Our target is a CRM domain-containing protein from Betaproteobacteria, and its partner is a 92-residue minibinder.

The target's sequence is: MLQLSSAQRSELRAQAHNLNPVVSIAENGLTEAVLKEIDLNLRAHQLIKIRVYGDSRENRIAFYEQICAQLDAAPVQHIGKLLVVFRPAPIEKAAAEAKKSQNSRRPASEPRKTKRAHQG

The binder starts as: QLDFDSEQAQDVAPYFDSVAEAILRLAAGEPVNSGYGMSEEELEEEYEDFSEEAQTEEGFRDFFGDDLSDEIVEYFVNRAAELVARYEAIQQ

Backbone model:
């Protein structure tokens, strides 16, 4: 389970405020398929929101703990029926993506010639 | 302005205000600009849960947590009742 300081959680809560829920936990609970879906979304987005259907806060707490323990993620916020979780990208992958973005040069073999299809 | 002792207590007012505004805009047929990122369908479901649960102290604590003062809970339970009444008035 990843640990965050109060300041880190507060910053992440602000970032998560307007995120759309990307995974739902429904009547069947936190299945292996749901855990796999959560893991895939953490890989893609690092900070995600999950909506839980049900009427027990104790169940939501249990699901939250299981998600963070099994997926090595950090709890950020539990508000209403929403769970927010965070898992940073692997440092090697994050550095590679940042380098590509900073270096606006793409190899000549990459066919990204123009975006003038958008008027203006 | 309330002075909160926990991170959970600090989150309740912004959540309530955002979701309540979004629910009322949805009822009025206006564009929904916020609502903690929930879609219109998700907001309708959240309203149903909210109207059934948050109008009592026990239900409100199940929704938002036990670590809230009685004064905060009573305040928001009353606001939840007002939200439901406003929603129904718009739907008339």
């Amino acid at each position: 389970m990843l640990q965050l300081s109060s300041a880190q959680r507060s910053e992440l809560r602000a970032q998560a405020h307007n995120l759309n829920p990307v995974v739902s936990i429904a009547e069947n609970g936190l299945t292996e398929a749901v855990l796999k879906e959560i893991d895939l979304n953490l890989r893609a987005h690092q900070l995600i929101k999950i909506r839980v259907y049900g009427d027990s806060r104790e169940n939501r707490i249990a699901f939250y703990e299981q998600i963070c323990a099994q997926l090595d993620a950090a709890p950020v916020q539990h508000i209403g029926k929403l769970l927010v979780v965070f898992r940073p990208a692997p440092i090697e992958k994050a550095a590679a993506e940042a380098k590509k973005s900073q270096n606006s040069r793409r190899p000549a073999s990459e066919p990204r010639k123009t975006k003038r299809a958008h008027q203006g | 302005q309330l002075d909160f002792d926990s991170e959970q207590a600090q989150d309740v007012a912004p959540y309530f205000d955002s979701v309540a505004e979004a629910i009322l805009r949805l009822a009025a047929g206006e564009p929904v600009n916020s609502g903690y990122g929930m879609s219109e369908e998700e907001l309708e479901e959240e309203y149903e849960d909210f109207s059934e649960e948050a109008q009592t102290e026990e239900g409100f604590r199940d929704f938002f947590g036990d670590d809230l003062s009685d004064e905060i809970v009573e305040y928001f339970v009353n606001r939840a009742a007002e939200l439901v009444a406003r929603y129904e008035a718009i739907q008339q």

The site on the target has a nonpolar patch, formed by Pro21, Ile79 and Leu82, among many positive side chains, including Arg9, Arg13, Arg51, Arg57 and Lys81. The binder meets it with its first three helices and a loop. All the structures and outcomes we will see are computed predictions, untested by experiment.

We begin with L2P+F63Y. Once it is introduced, the design is predicted to become a tighter binder. Binder position 2 makes no lasting contact before or after. In helix 3, Tyr63 rests against the target's Gly80 and Lys81 as phenylalanine does, and its backbone now hydrogen-bonds to target Arg60 as well as Arg57. Binder Asp49 also gains a salt bridge to target Lys81. The helix may be better seated, though we cannot divide the credit. Both replacements pass into the parent, the best design so far, against which the next trial is judged.

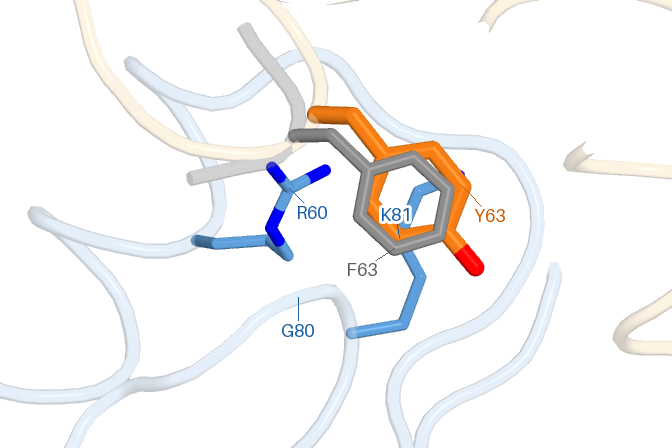
F63Y is shown with target Arg60, Gly80 and Lys81, with the old side chain in gray, the new in orange and the target's residues in blue. The close-ups each come from a single predicted structure, whose polar contacts are dashed; a bond that most other predictions lack is treated as absent in the text.

Next, the binder is changed by Y36V+F64W. What follows for predicted binding is severe impairment. The binder's loop residue Tyr36 lies against target His17 and Leu82, and its backbone hydrogen-bonds to target Lys49. Valine only grazes this surface and loses the bond. In helix 3, Trp64 keeps phenylalanine's contacts with target Ile79 and Gly80. The loosened loop is a plausible cause, but tryptophan's bulk could also cost something.

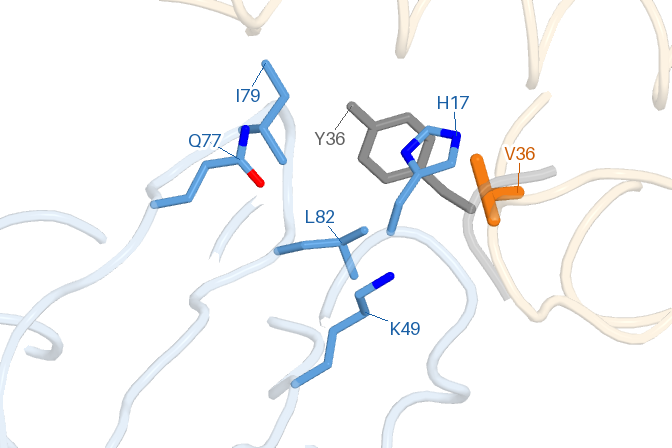
Y36V is shown with target His17, Lys49, Gln77, Ile79 and Leu82.

The modelled grip of the Y15F+G37R variant on the target loosens. Without its hydroxyl, binder residue 15 in helix 1 still meets target Ile79 but no longer Leu82. In the loop, arginine presses against target Asn18, Leu19 and Asn20, which glycine only brushes. More contact is not necessarily better, and this loop may need glycine's backbone freedom.

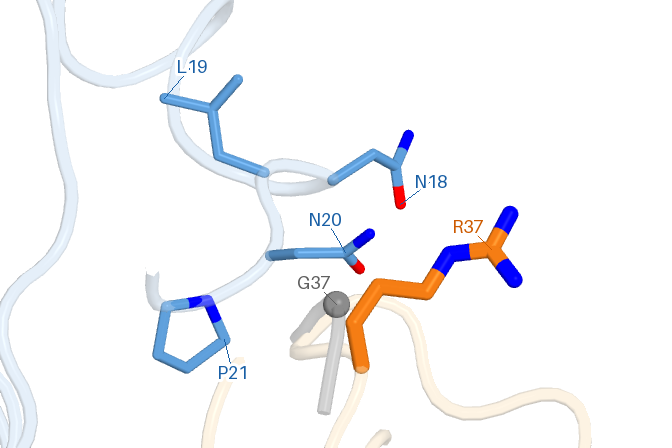
G37R appears beside target Asn18, Leu19, Asn20 and Pro21.

Binding-wise, the E7W+M38L variant is predicted to be impaired. Glu7, in the binder's helix 1, forms salt bridges with target Arg9 and Arg13, whereas tryptophan merely leans on Arg13. In the loop, Leu38 settles against target Pro21 and Leu82, where methionine makes little contact. The lost charge pairing probably outweighs any gain in packing.

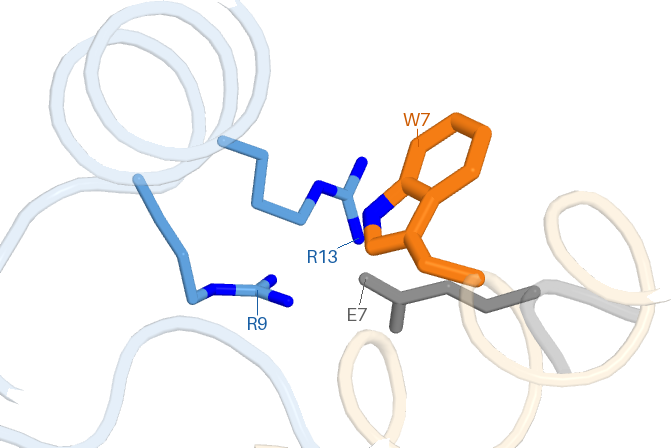
E7W appears with target Arg9 and Arg13.

Once E46D+Y63D is introduced, the design is expected to become a weaker binder. In helix 2, the shorter Asp46 keeps the salt bridge to target Arg51. Binder Asp63 trades the ring's packing against target Gly80 and Lys81 for a salt bridge to that lysine, while binder Glu53 loses its own. The new acid seems only to displace an existing partner, at the price of an aromatic contact.

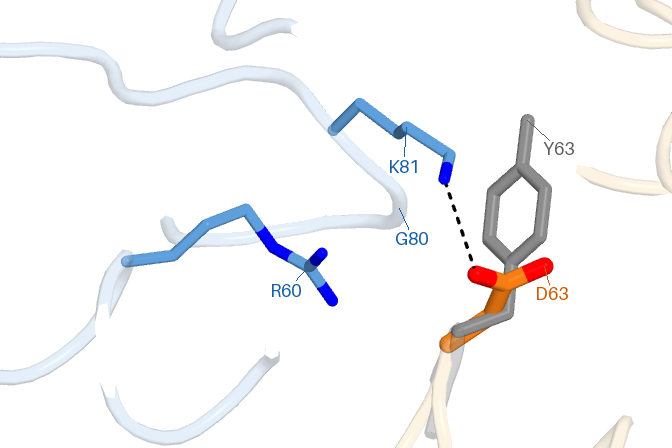
Y63D is shown with target Arg60, Gly80 and Lys81.

Now the binder is changed by P14L+M38L. What follows for computed binding is enhancement. In helix 1, Pro14 has no lasting contact, but leucine reaches target His17 and should suit a helix better. Binder Leu38 again fits against target Pro21 and Leu82, and binder Glu42 gains contact with target Arg51. This suggests that tryptophan was the liability in the earlier M38L trial, although neither leucine is tested alone. Both join the parent.

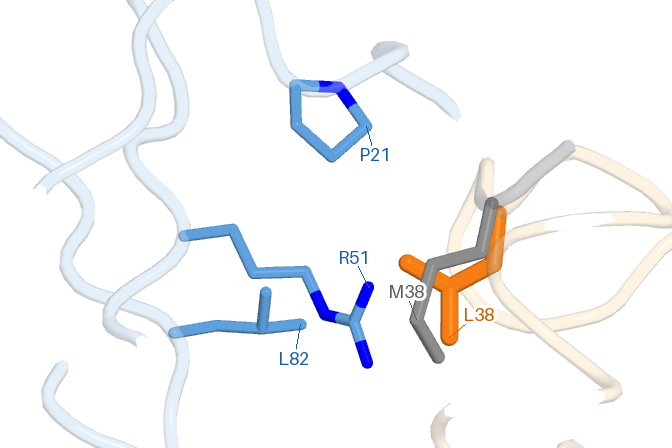
M38L is shown with target Pro21, Arg51 and Leu82.

The predicted grip of the Q8R+Q91A variant loosens. Gln8, in the binder's helix 1, sits at the edge of contact with target Arg57, so an arginine there brings like charges together. Binder position 91, in helix 4, stays out of the interface either way. Repulsion is the likelier explanation.

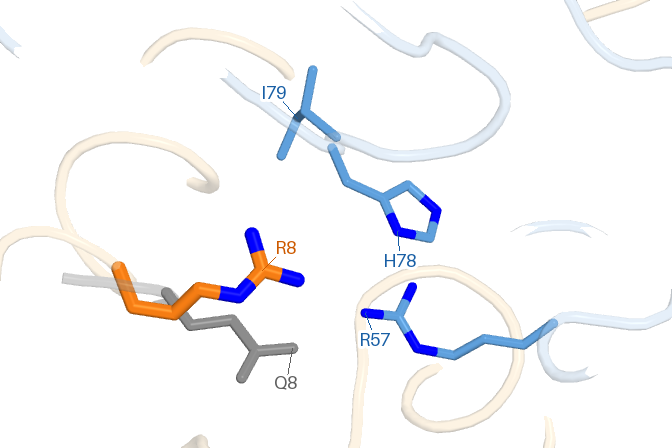
Q8R appears with target Arg57, His78 and Ile79.

Binding-wise, the E42K+E46H variant is heavily impaired in the prediction. Both replacements remove acids from the binder's helix 2. Lys42 hydrogen-bonds to target Tyr53 but gives up glutamate's contacts with target Pro21 and Arg51, and His46 loses the salt bridge to that arginine. Binder Leu38 also comes away from the nonpolar patch. Although binder Asp49 picks up Arg51, this apparently cannot make up for the missing negative charge.

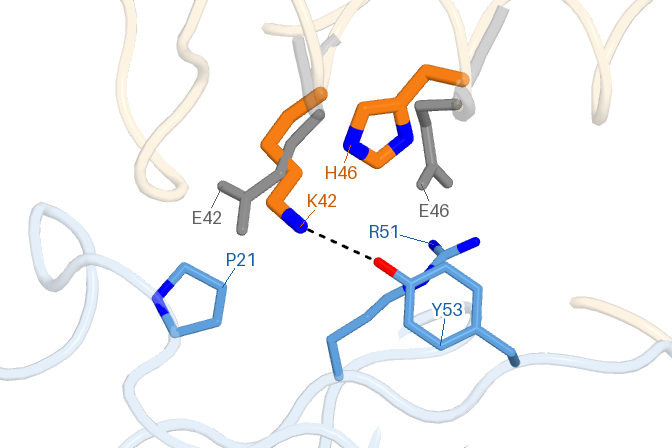
E42K+E46H is shown with target Pro21, Arg51 and Tyr53.

Once S34Y+G65Q is introduced, we have a weaker binder by prediction. Both positions lie in binder loops. Ser34 skims target His17 and Asn18, and tyrosine finds no stable partner. Gln65 turns glycine's faint contact with target Arg57 into a hydrogen bond, while binder Glu45 loses its bond to target Tyr53. These mixed changes do not clearly explain the decline.

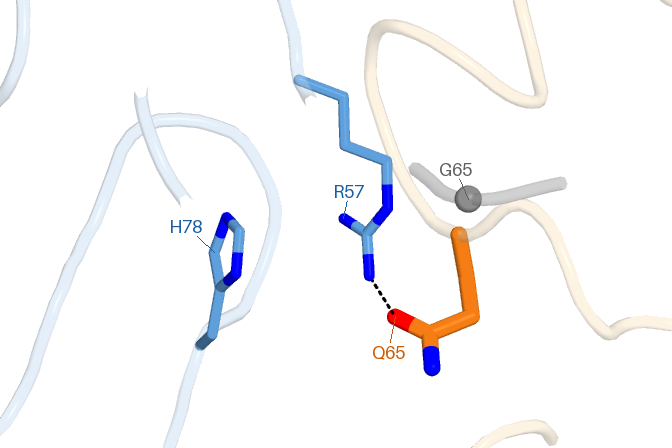
G65Q appears beside target Arg57 and His78.

The binder is then changed by G37N+E46K. What follows for modelled binding is a large impairment. In this parent, the backbone of Gly37 hydrogen-bonds to target Asn20. Asparagine loses that bond, and its binder neighbours slip too: Tyr36 from target Lys49, and Leu38 from target Pro21 and Leu82. Binder Lys46, meanwhile, puts a positive charge where glutamate paired with target Arg51. Loop distortion and charge reversal may both contribute.

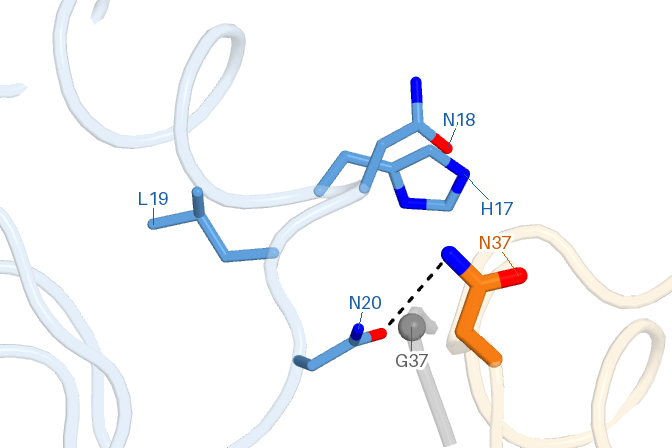
G37N is shown with target His17, Asn18, Leu19 and Asn20.

The computed grip of the V12F+D62S variant loosens sharply. Binder residue 12 contacts target Ile79 as either valine or phenylalanine. In helix 3, Asp62 hydrogen-bonds to the backbone of target Arg57 and, through its own backbone, to target Arg60. Serine has only a backbone-to-backbone bond with Arg57. Contacts with target Pro21, Tyr53 and Lys81 are lost elsewhere, so the added bulk or the missing acid may shift the whole binder.

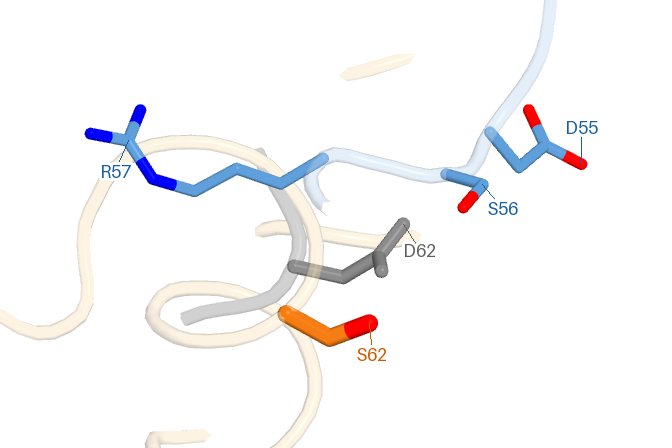
D62S appears with target Asp55, Ser56 and Arg57.

Binding-wise, the E7Q+F64W variant is predicted to be greatly impaired. Binder Gln7 still touches target Arg13, but with a neutral hydrogen bond in place of the salt bridge. Binder Trp64 stays against target Ile79 and Gly80 and adds a backbone bond to target Arg57. The lost charge may matter, and since both trials with F64W have fallen steeply, the larger ring is suspect as well.

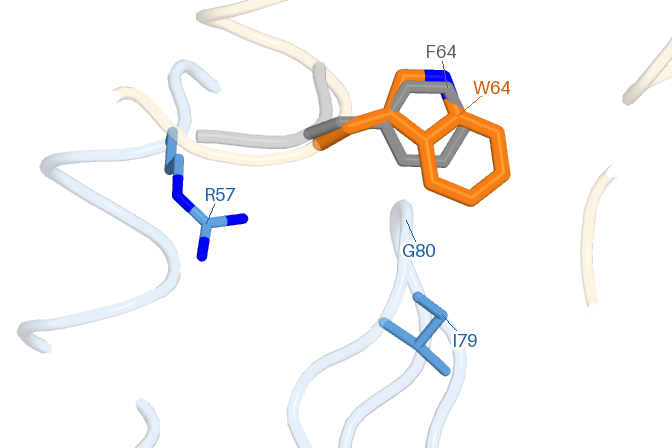
F64W is shown with target Arg57, Ile79 and Gly80.

Once E40P+A54L is introduced, the design is expected to bind more tightly. Both positions are in the binder's helix 2, and neither holds a contact with the target before or after. Binder Glu46 gains packing against target Arg51, but otherwise the contacts explain little. Proline often suits the start of a helix, and leucine might steady the other end, so the benefit could be indirect. The parent takes on both replacements.

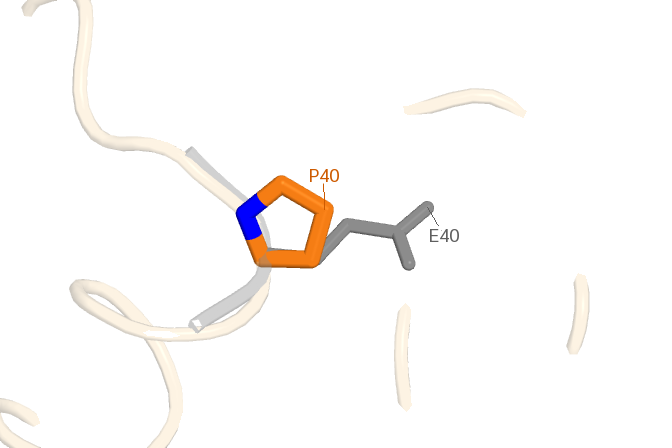
E40P is shown with no target residue near enough to be drawn.

The binder is changed by E7D+G37P. What follows for predicted binding is major impairment. Binder Asp7 preserves the salt bridges to target Arg9 and Arg13. Binder Pro37 lies against target Leu19 and Asn20, but the backbone bond to Asn20 disappears, as do the bonds from binder Tyr36 to target Lys49 and Gln77. Proline is rigid and lacks a backbone amide hydrogen, which makes it the likelier cause.

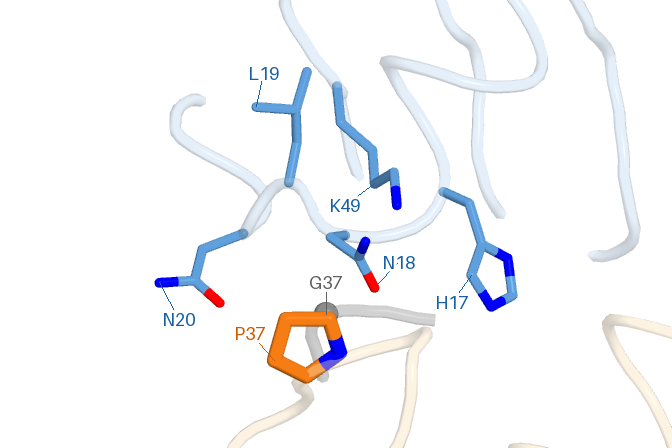
G37P appears with target His17, Asn18, Leu19, Asn20 and Lys49.

The modelled grip of the G37Q+E45N variant loosens. Binder Gln37 keeps the backbone bond and adds contact along target Asn18 to Asn20, though binder Tyr36 loses its bond to target Gln77. In helix 2, Asn45 still touches target Tyr53, but lacks glutamate's hydrogen bond to it and its salt bridge to target Arg51. A shorter, neutral side chain seems a poor match here.

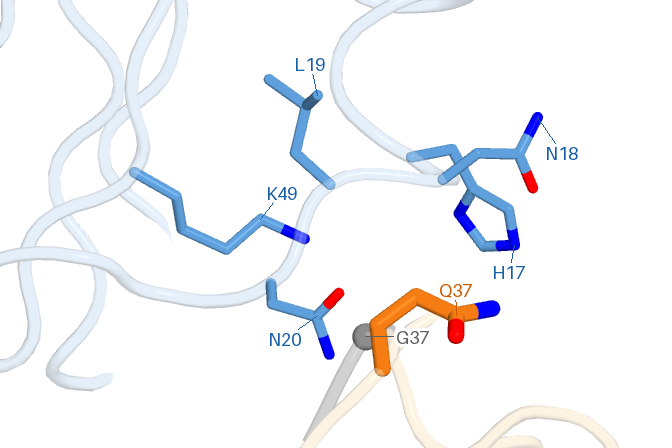
G37Q is shown with target His17, Asn18, Leu19, Asn20 and Lys49.

Binding-wise, the L14Y+Y36N variant is predicted to be essentially unchanged, and the parent stays. Binder Tyr14 meets target His17 as leucine does. Binder Asn36 gives up the ring's contacts with target His17, Ile79 and Gln77, but keeps the backbone bond to target Lys49 and adds a side-chain bond to it. Recall that valine lost this link. It may matter more than the ring, unless Tyr14 is masking a loss.

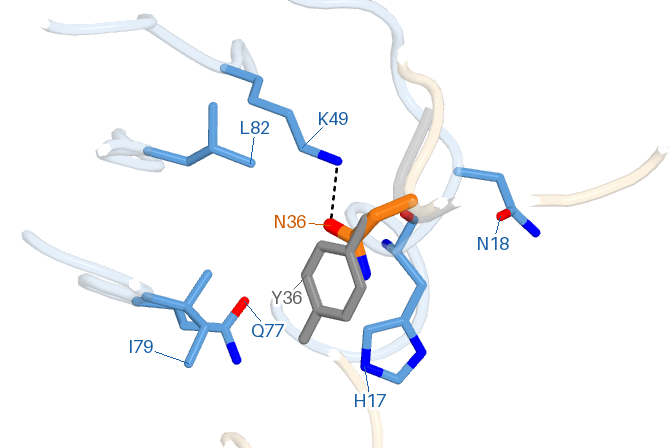
Y36N appears with target His17, Asn18, Lys49, Gln77, Ile79 and Leu82.

Once V12L+G37Q is introduced, the design is predicted to become a much weaker binder. Binder residue 12 only brushes target Ile79 in either form. Binder Gln37 again lies along target Asn18 to Asn20, this time without the backbone bond. Binder Leu38 also leaves target Leu82, and binder Glu42 leaves target Pro21. The loop appears displaced, though the larger residue at position 12 may share the blame.

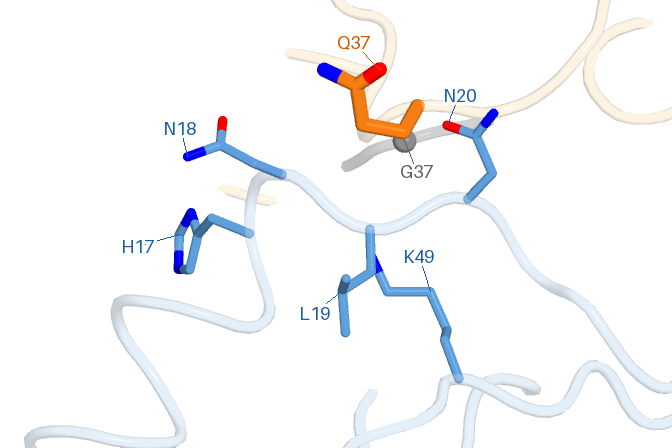
G37Q is drawn beside target His17, Asn18, Leu19, Asn20 and Lys49.

The best design overall therefore carries L2P+P14L+M38L+E40P+A54L+F63Y, and it is predicted to bind far better than the start.

Its sequence is: QPDFDSEQAQDVALYFDSVAEAILRLAAGEPVNSGYGLSPEELEEEYEDFSEELQTEEGFRDYFGDDLSDEIVEYFVNRAAELVARYEAIQQ

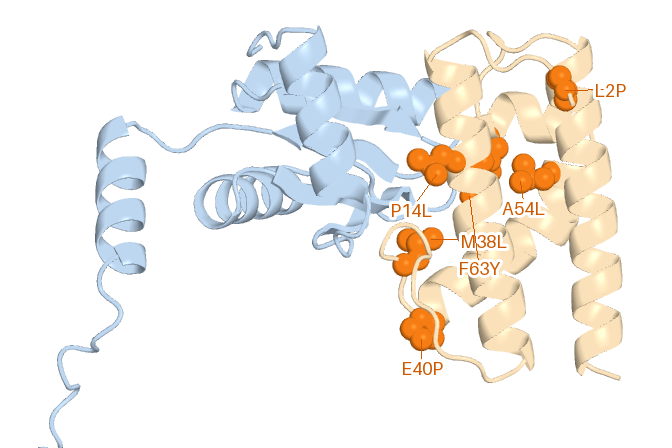
The final complex shows the target in pale blue and the binder in pale orange, with side chains that differ from the start as orange spheres.

So what does this target want? With the caution that every replacement came paired, the predictions favor acids facing its positive residues. Binder Glu7 and Asp11 serve the target's Arg9 and Arg13 region, binder Glu42, Glu45 and Glu46 surround target Arg51, and binder Asp49 and Glu53 pair with target Lys81. Binder Asp62 is also worth keeping, near target Arg60.

Between these charges, they favor nonpolar and aromatic side chains that fit: binder Leu38 on target Pro21 and Leu82, leucine or perhaps tyrosine at binder position 14 on target His17, and the binder's Tyr15, Tyr63 and Phe64 across target Ile79 to Leu82. The binder's loop does best with glycine at 37 and a residue at 36 that preserves the backbone bond to target Lys49.

What the predictions disfavor in the binder is neutralizing or reversing the interface acids, placing a positive charge near target Arg57, adding any of the tested side chains at position 37 and, probably, enlarging positions 12 and 64.